# Designing a minibinder for complex I intermediate-associated protein 30

The target is NADH:ubiquinone oxidoreductase complex I intermediate-associated protein 30 from Wallemia mellicola.

Target sequence: MLTSILSYLGLSHNDAVIFPPFKKEDFKTVDDRIRGGSSESKITVSEDGKSIIFYGTLDSRTLGGAGFASQSVEFDNPLNYPQSKYDGIVIDIANVDTFGPHTFAFNLKTTKPSYRDDGRRQSSIVYESDFTIEKPQSLWLEWDSFKPTYRGKPAEDAPALDTTHITEISLMCRSHFQKVANGPFHIKITSLKAYKPNDKPK

Starting binder sequence: MKEIIKVFLEYEKVSIKDIEKVDELSDKLFYLVLKYLFGEEELEKLKKNPDFYSGIKDEFYDMIYNDFGEKIKEEIKKSQ

The two are predicted to dock like this:
């Protein structure tokens, strides 16, 4: 009921399409470099706003086998995707130019950012879905593939993912303790959207 | 590495229901790992970056516990 009222007032994002249009200013870089790491990610947005390239370099050597490079998007109007209507998130990947195997995570948060007195962002539950990608394809991430964590610990007692109030998403390339190659990653994304039960190919 | 292993094993046992203890141990583990990797002098230089504190996000805690934690687990096995 509250989410229906918020939809009527334009206080939530109800359109199944999250992107496009892509805007570079929507993306915030979060790499291990701000804590001494050597991994880097960047976003390039096409001139027509219909695609992005998520690219950079994964380097786990500086952090003893750990490393990540990520891009995040915060939503002023939370995403509202009732599970009665949508089965998950689909990411359309149009190009993959990998110099080695890469593991990615697509992460969801359902709390607005808040900050401590020391300026650190207050930790929250993160709902994480891991994937690998070797060729162009659509990645169908069902809601139950998002596993809750808190500061890296599995949080199995966490609230169920509230898909009607998604406040932040992120895309991350990560090392998984040297299980993937260090080096450049490069993927082109043309769409990010919620999908309905009949959208997914059998 | 001995202190890191001690804190890591304690963190492994703590329940997510005890958020204060989770926060305490994860912050301690995070600090000890960075000190181990860079030494105290270089860590102090990193802290001068104005984004050091405001940029700490769940991704760093995840990376330390889950990715660097594999190195910690390897060190524990070698000591057995």
């Amino acid at each position: 009921m509250l989410t229906s009222i918020l939809s009527y007032l334009g206080l939530s994002h109800n359109d199944a399409v999250i992107f496009p249009p892509f805007k570079k200013e929507d993306f915030k870089t979060v790499d291990d470099r701000i804590r001494g790491g050597s991994s880097e990610s960047k976003i390039t947005v096409s001139e027509d706003g219909k695609s992005i390239i998520f690219y950079g370099t994964l380097d786990s050597r500086t952090l003893g086998g750990a490393g990540f490079a990520s891009q995040s998007v915060e939503f002023d109007n939370p995403l509202n995707y009732p599970q009665s209507k949508y089965d998950g998130i689909v990411i359309d990947i149009a190009n993959v130019d990998t110099f080695g195997p890469h593991t990615f995570a697509f992460n969801l948060k359902t709390t607005k950012p808040s900050y401590r007195d020391d300026g650190r962002r207050q930790s929250s539950i993160v709902y994480e879905s891991d994937f690998t990608i070797e060729k162009p394809q659509s990645l169908w991430l069902e809601w139950d593939s998002f596993k809750p964590t808190y500061r890296g610990k599995p949080a199995e007692d966490a609230p169920a993912l509230d898909t009607t109030h998604i406040t932040e998403i992120s895309l991350m390339c990560r090392s998984h303790f040297q299980k993937v190659a260090n080096g450049p990653f490069h993927i082109k994304i043309t769409s990010l959207k919620a999908y309905k039960p009949n959208d997914k190919p059998k | 590495m001995k202190e890191i292993i001690k804190v890591f094993l304690e963190y492994e046992k703590v329940s997510i229901k005890d958020i204060e203890k989770v926060d305490e141990l994860s912050d301690k583990l995070f600090y000890l790992v960075l000190k181990y990797l860079f030494g105290e002098e270089e860590l102090e230089k990193l802290k001068k970056n104005p984004d050091f504190y405001s940029g700490i996000k769940d991704e760093f805690y995840d990376m330390i516990y889950n990715d660097f934690g594999e190195k910690i687990k390897e060190e524990i096995k070698k000591s057995q």

Every structure and outcome here is a prediction, and no binding measurements are involved.

## Asp67→Leu

Asp67, in the binder's fourth helix, forms a salt bridge with target Arg174, hydrogen-bonds to Ser175 and touches Ala66. True or false: the Asp67→Leu mutant is predicted to bind less tightly than the starting design.

True, far less tightly. Leu67 cannot be placed reliably against the target. Leucine has neither charge nor a polar side chain, so it probably leaves Arg174 and Ser175 without a suitable partner. The starting design stays.

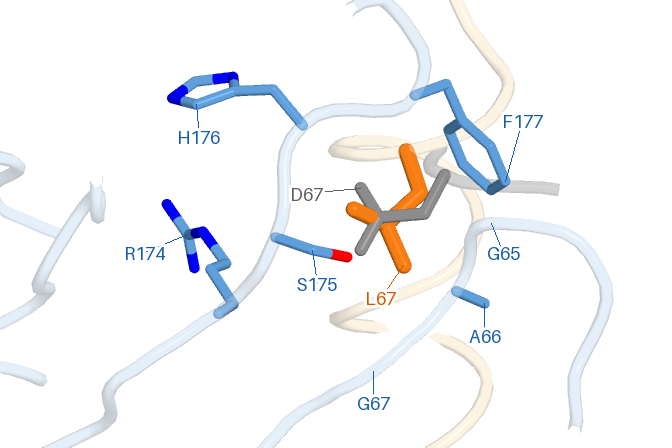
Asp67→Leu near target Arg174, Ser175 and Ala66, with the old side chain gray, the new one orange and target residues blue. Throughout, dashed lines are the polar contacts of just the one model drawn; the text goes by what most predictions agree on, which may be fewer bonds.

## Lys57→Tyr, Asp58→Gln and Met63→Tyr

In the same helix, Lys57 touches target Val30 and lies near the like-charged Arg121. Asp58 pairs with target Lys109, hydrogen-bonds to Ser123 and touches Val126, while Met63 rests against target Leu63 and Ala66 through Phe68. How do these mutations together change predicted binding?

They erode it severely and are dropped. Tyr57 meets target Arg35, Gln58 trades the salt bridge and Ser123 bond for a bond to Ser124, and Tyr63 keeps only Ala66 and Phe68. Lost charge pairing or an ill-fitting ring could be responsible, but no single mutation can be blamed.

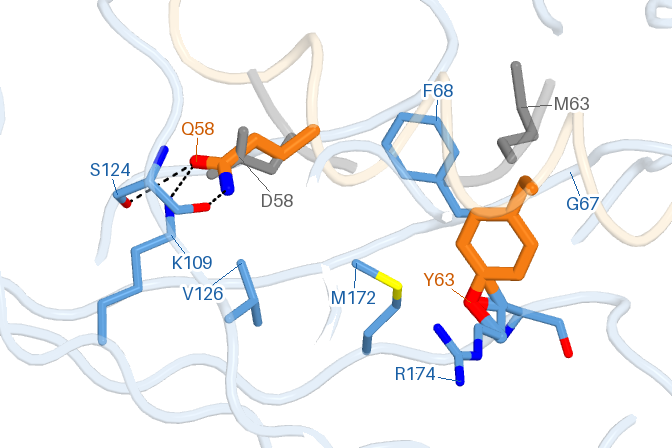
Met63→Tyr and Asp58→Gln, with target Phe68, Lys109, Ser124 and Val126.

## Asp58→Val

Here only Asp58, the partner of target Lys109 and Ser123, changes. Should we expect valine to boost binding?

No, expect a decline, so the starting design remains. Val58 makes no lasting contact with the target. A small hydrophobic side chain probably cannot serve the polar groups that the carboxylate engages.

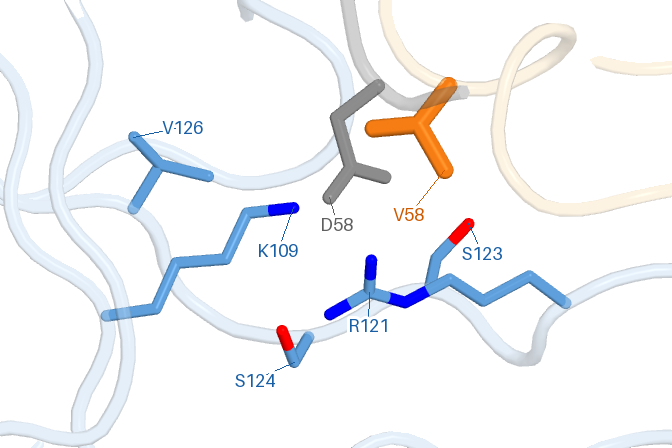
Asp58→Val beside target Lys109, Ser123 and Val126.

## Tyr11→Phe, Lys57→Ile and Lys71→Tyr

Tyr11, in the first helix, touches target Lys153 and hydrogen-bonds to the backbone of Arg151. Lys57 lies by target Val30 and Arg121, and Lys71, in the fourth helix, rests on target Phe177. What is the predicted effect of all three mutations on complex formation?

Complex formation is predicted to be favored, and this mutant becomes the best design so far. Phe11 loses the Arg151 bond but keeps Lys153, Ile57 only grazes target Arg35, Arg121 and Ser123, and Tyr71 lies against Phe177. Relief of charge repulsion at 57 and aromatic packing at 71 are both plausible reasons, though their effects cannot be separated.

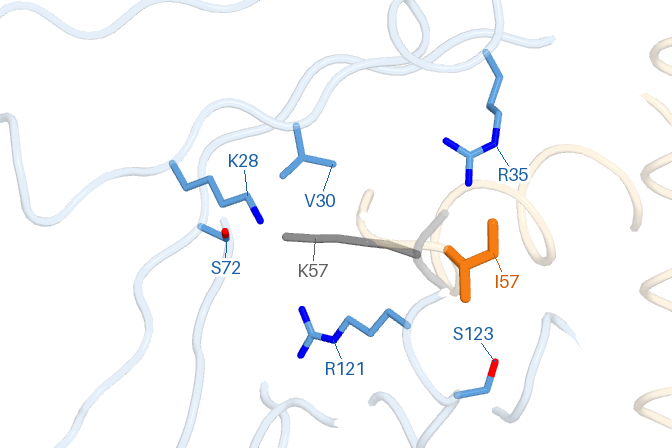
Lys57→Ile among target Val30, Arg35, Arg121 and Ser123.

## Ile19→Phe

Ile19, in the second helix, leans on target Tyr150. Is the Ile19→Phe mutant predicted to bind more or less avidly than the best design so far?

Less avidly, so Ile19 stays. Phe19 also touches Tyr150, and the contacts do not explain the decline. The ring may simply fit this spot less well than a branched aliphatic chain.

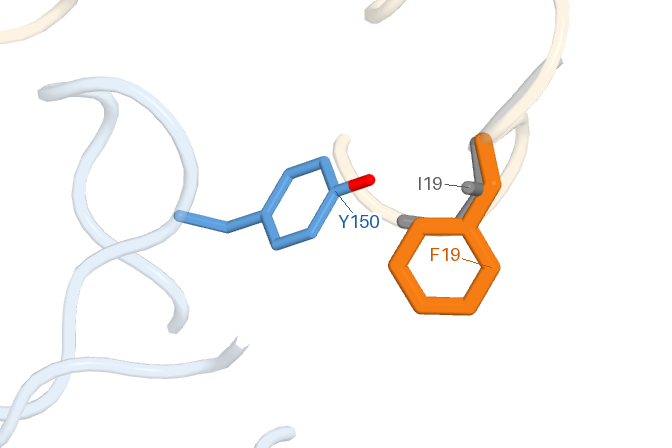
Ile19→Phe next to target Tyr150.

## Tyr61→Ile

Tyr61, in the fourth helix, lies against target Arg151. Would isoleucine here make the modelled binder worse or better?

Much worse, and it is discarded. Ile61 still reaches Arg151, though binder Phe60 loses touch with target Ile34. A flat aromatic ring probably suits the arginine's guanidinium group better than a short branched chain does.

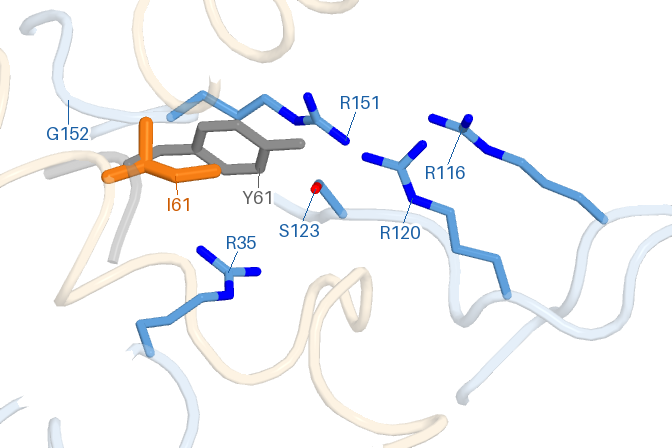
Tyr61→Ile, with target Arg116, Arg120 and Arg151.

## Phe52→Tyr

Phe52, in the loop before the fourth helix, touches target Arg35 and hydrogen-bonds to it through the backbone. True or false: the Phe52→Tyr mutant is predicted to bind less tightly than the best design so far.

True, so Phe52 is retained. Tyr52 keeps both interactions, while farther away binder Phe68 loses contact with target Gly64. The added hydroxyl finds no target partner, but the contacts offer no clear cause.

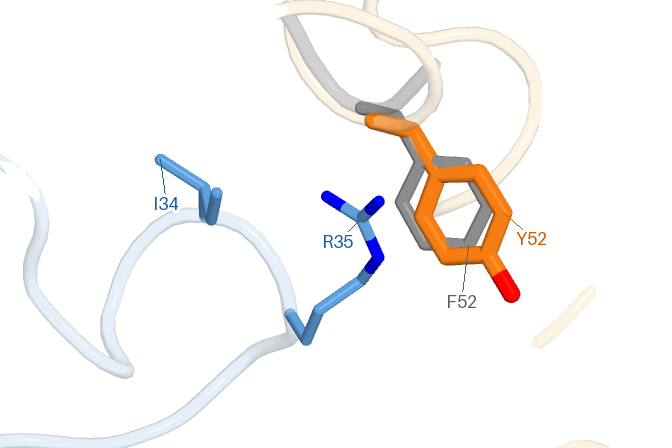
Phe52→Tyr beside target Ile34 and Arg35.

## Asp58→Ser

Asp58 still engages target Lys109, Ser123 and Val126. How does serine, which is polar but uncharged, change predicted binding?

It weakens it, and aspartate stays. Ser58 only brushes nearby target residues, including Ser123, Ser124 and Val126. Taken with valine, this suggests that polarity alone is insufficient and that the carboxylate's reach or charge matters.

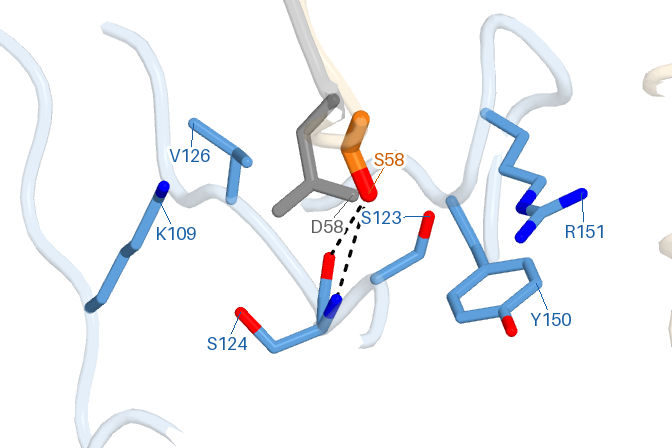
Asp58→Ser near target Lys109, Ser123, Ser124 and Val126.

## Ile56→Gln

Ile56, at the end of the loop before the fourth helix, touches target Val30. Should we expect glutamine to boost binding?

Yes, a boost is predicted, and Gln56 joins the best design so far. It keeps the Val30 contact and adds hydrogen bonds to target Ser72 and Glu168. Binder Tyr53 also gains a backbone bond to target Arg121. The longer amide side chain apparently satisfies polar groups that isoleucine cannot.

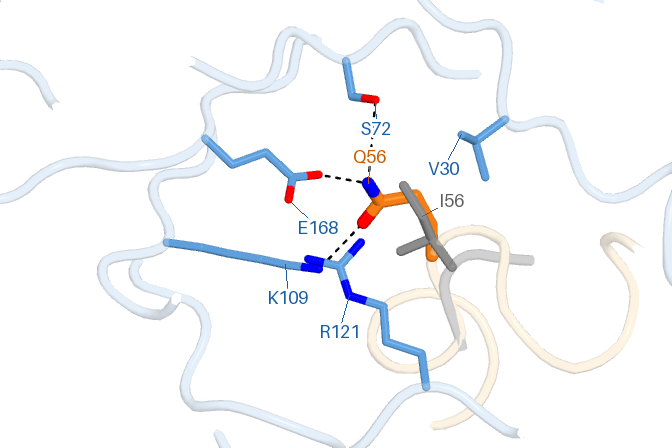
Ile56→Gln with target Val30, Ser72 and Glu168.

## Tyr61→Met

Tyr61 now hydrogen-bonds to target Arg120 as well as resting on Arg151. What does methionine here do to predicted complex formation?

Complex formation is predicted to be disfavored, so Tyr61 is kept. Met61 touches Arg151 but loses the Arg120 bond. Neither aliphatic replacement matches tyrosine, which suggests that its ring, its hydroxyl or both are useful among these arginines.

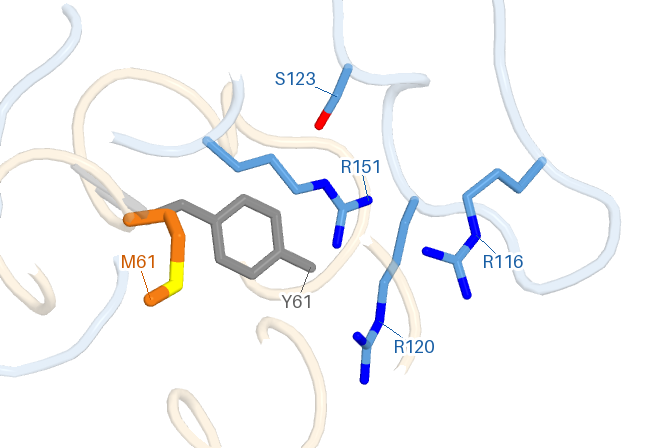
Tyr61→Met near target Arg120 and Arg151.

## Phe60→Ile

Phe60, in the fourth helix, sits against target Arg35 and Phe68. Is the Phe60→Ile mutant predicted to bind more or less avidly than the best design so far?

Far less avidly, and it is set aside. Ile60 touches both residues and Ile34 too, but binder Asp27 loses its salt bridge to target Arg120, and Tyr53 its backbone bond to Arg121. The larger ring probably fills this site better and helps seat the surrounding interface.

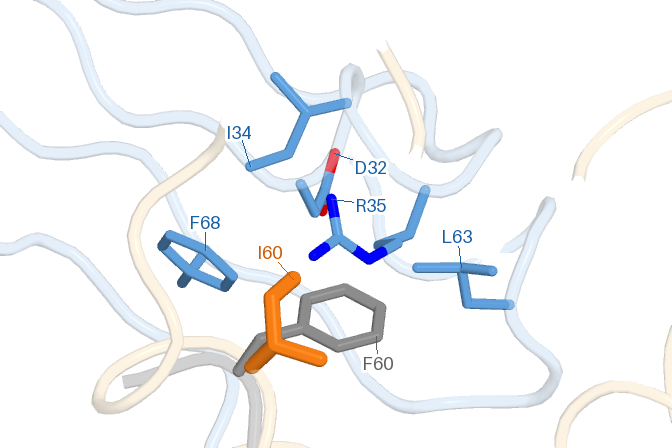
Phe60→Ile among target Ile34, Arg35 and Phe68.

## Tyr53→Trp

Loop residue Tyr53 lies on target Arg120 and shares a backbone hydrogen bond with Arg121. Would tryptophan make the modelled binder worse or better?

Better, and Trp53 is carried forward. It keeps both interactions and extends to target Gly119, so its broader ring probably covers this loop more fully. Binder Asp51 also gains a salt bridge to target Lys28. Asp58 loses its own to Lys109, so that pairing seems dispensable in this setting.

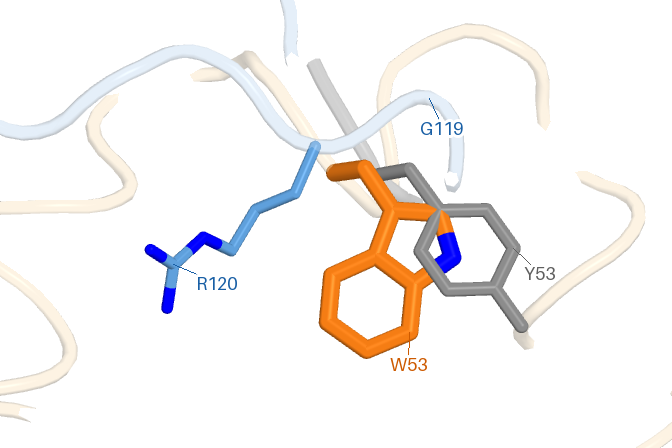
Tyr53→Trp against target Gly119 and Arg120.

## Asp51→Ser

In the same loop, Asp51 now pairs with target Lys28 and touches Ile34. True or false: the Asp51→Ser mutant is predicted to bind less tightly than the best design so far.

True, so Asp51 remains. Ser51 only skims target Ile34 and Arg35, and binder Asn49 also loses contact with Ile34. The missing salt bridge is the likeliest cause.

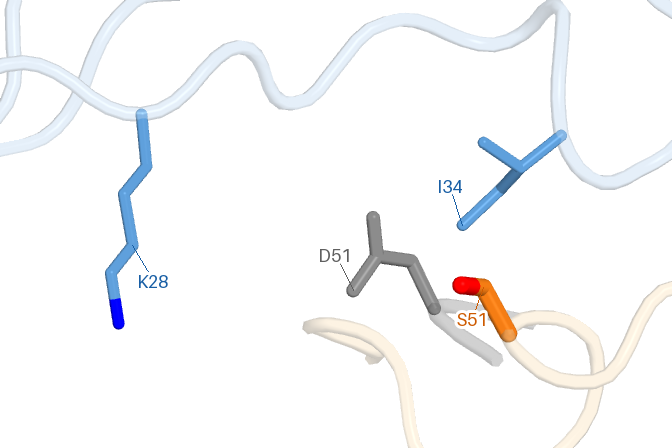
Asp51→Ser near target Lys28 and Ile34.

## Ile57→Ser

Ile57, at the start of the fourth helix, makes only glancing contact with target Arg35 and Arg121. How does serine change predicted binding?

It erodes it sharply, and Ile57 stays. Ser57 gains a hydrogen bond to the backbone of target Arg121, yet binder Ser26, Leu46 and Asn49 lose contacts with target Arg151, Arg35 and Ile34, respectively. Isoleucine may support the binder's local shape, which its direct contacts would not reveal.

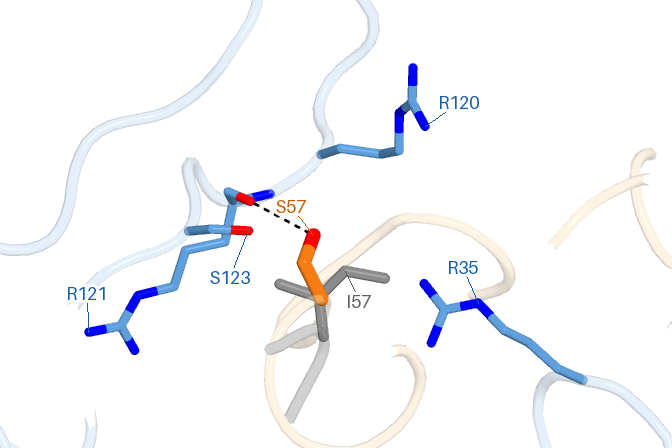
Ile57→Ser, with target Arg35 and Arg121.

## Phe52→Tyr alongside Trp53 and Gln56

Phe52 still touches target Arg35 and bonds to it through the backbone, but its loop now carries Trp53 and Gln56. Should we expect tyrosine to boost binding here?

No, expect a decline again. Tyr52 keeps the Arg35 interactions, but binder Asp51 loses its salt bridge to target Lys28, and Gly55 its backbone bond to Arg35. The hydroxyl may unsettle the loop, though the losses differ between the two tyrosine mutants. Phe52 stays.

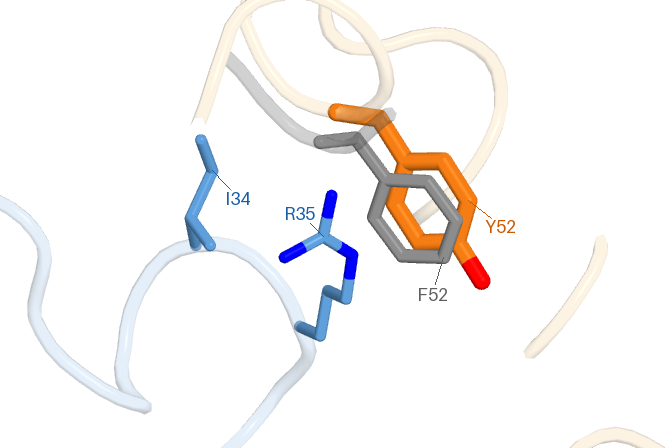
Phe52→Tyr in the Trp53 design, beside target Ile34 and Arg35.

## The best design and what the target favors

The best design carries Tyr11→Phe, Tyr53→Trp, Ile56→Gln, Lys57→Ile and Lys71→Tyr. It is predicted to bind far better than the starting design, with a confidently modelled interface.

Final binder sequence: MKEIIKVFLEFEKVSIKDIEKVDELSDKLFYLVLKYLFGEEELEKLKKNPDFWSGQIDEFYDMIYNDFGEYIKEEIKKSQ

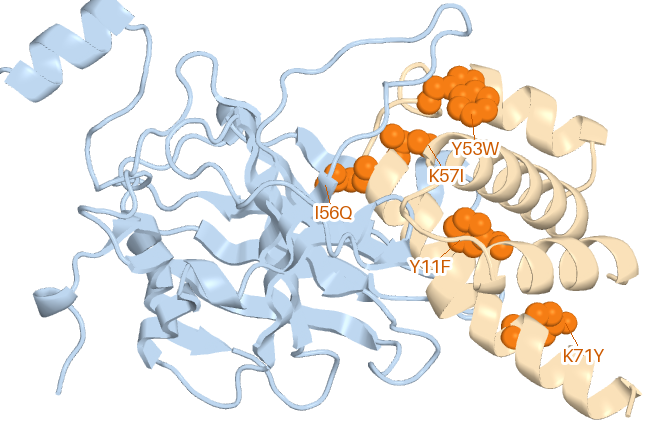
The whole final complex, with the target pale blue, the binder pale orange and side chains that differ from the start as orange spheres.

The predictions favor aromatic side chains against the target's arginines: Phe52 at Arg35, Phe60 at Arg35 and Phe68, Trp53 at Arg120, and Tyr61 at Arg120 and Arg151. They also favor carboxylates at polar sites: Asp67 at Arg174, Asp51 at Lys28, and Asp58 at Ser123 and Ser124. Binder Asp23 and Asp27 add salt bridges to target Arg151, although neither is tested by mutation.

At binder position 56, the models prefer glutamine, which touches target Val30 and finally hydrogen-bonds to Ser70 and Lys109. They prefer isoleucine to phenylalanine at 19, against target Tyr150, and to serine at 57. Phe11 and Tyr71, against target Lys153 and Phe177, are supported only as a group with Ile57.

The predictions argue against removing the charge at 51, 58 or 67, replacing the rings at 60 or 61 with aliphatic chains, and adding a hydroxyl at 52. The largest predicted losses from single mutations come at 57, 60, 61 and 67, so the fourth helix deserves the most care.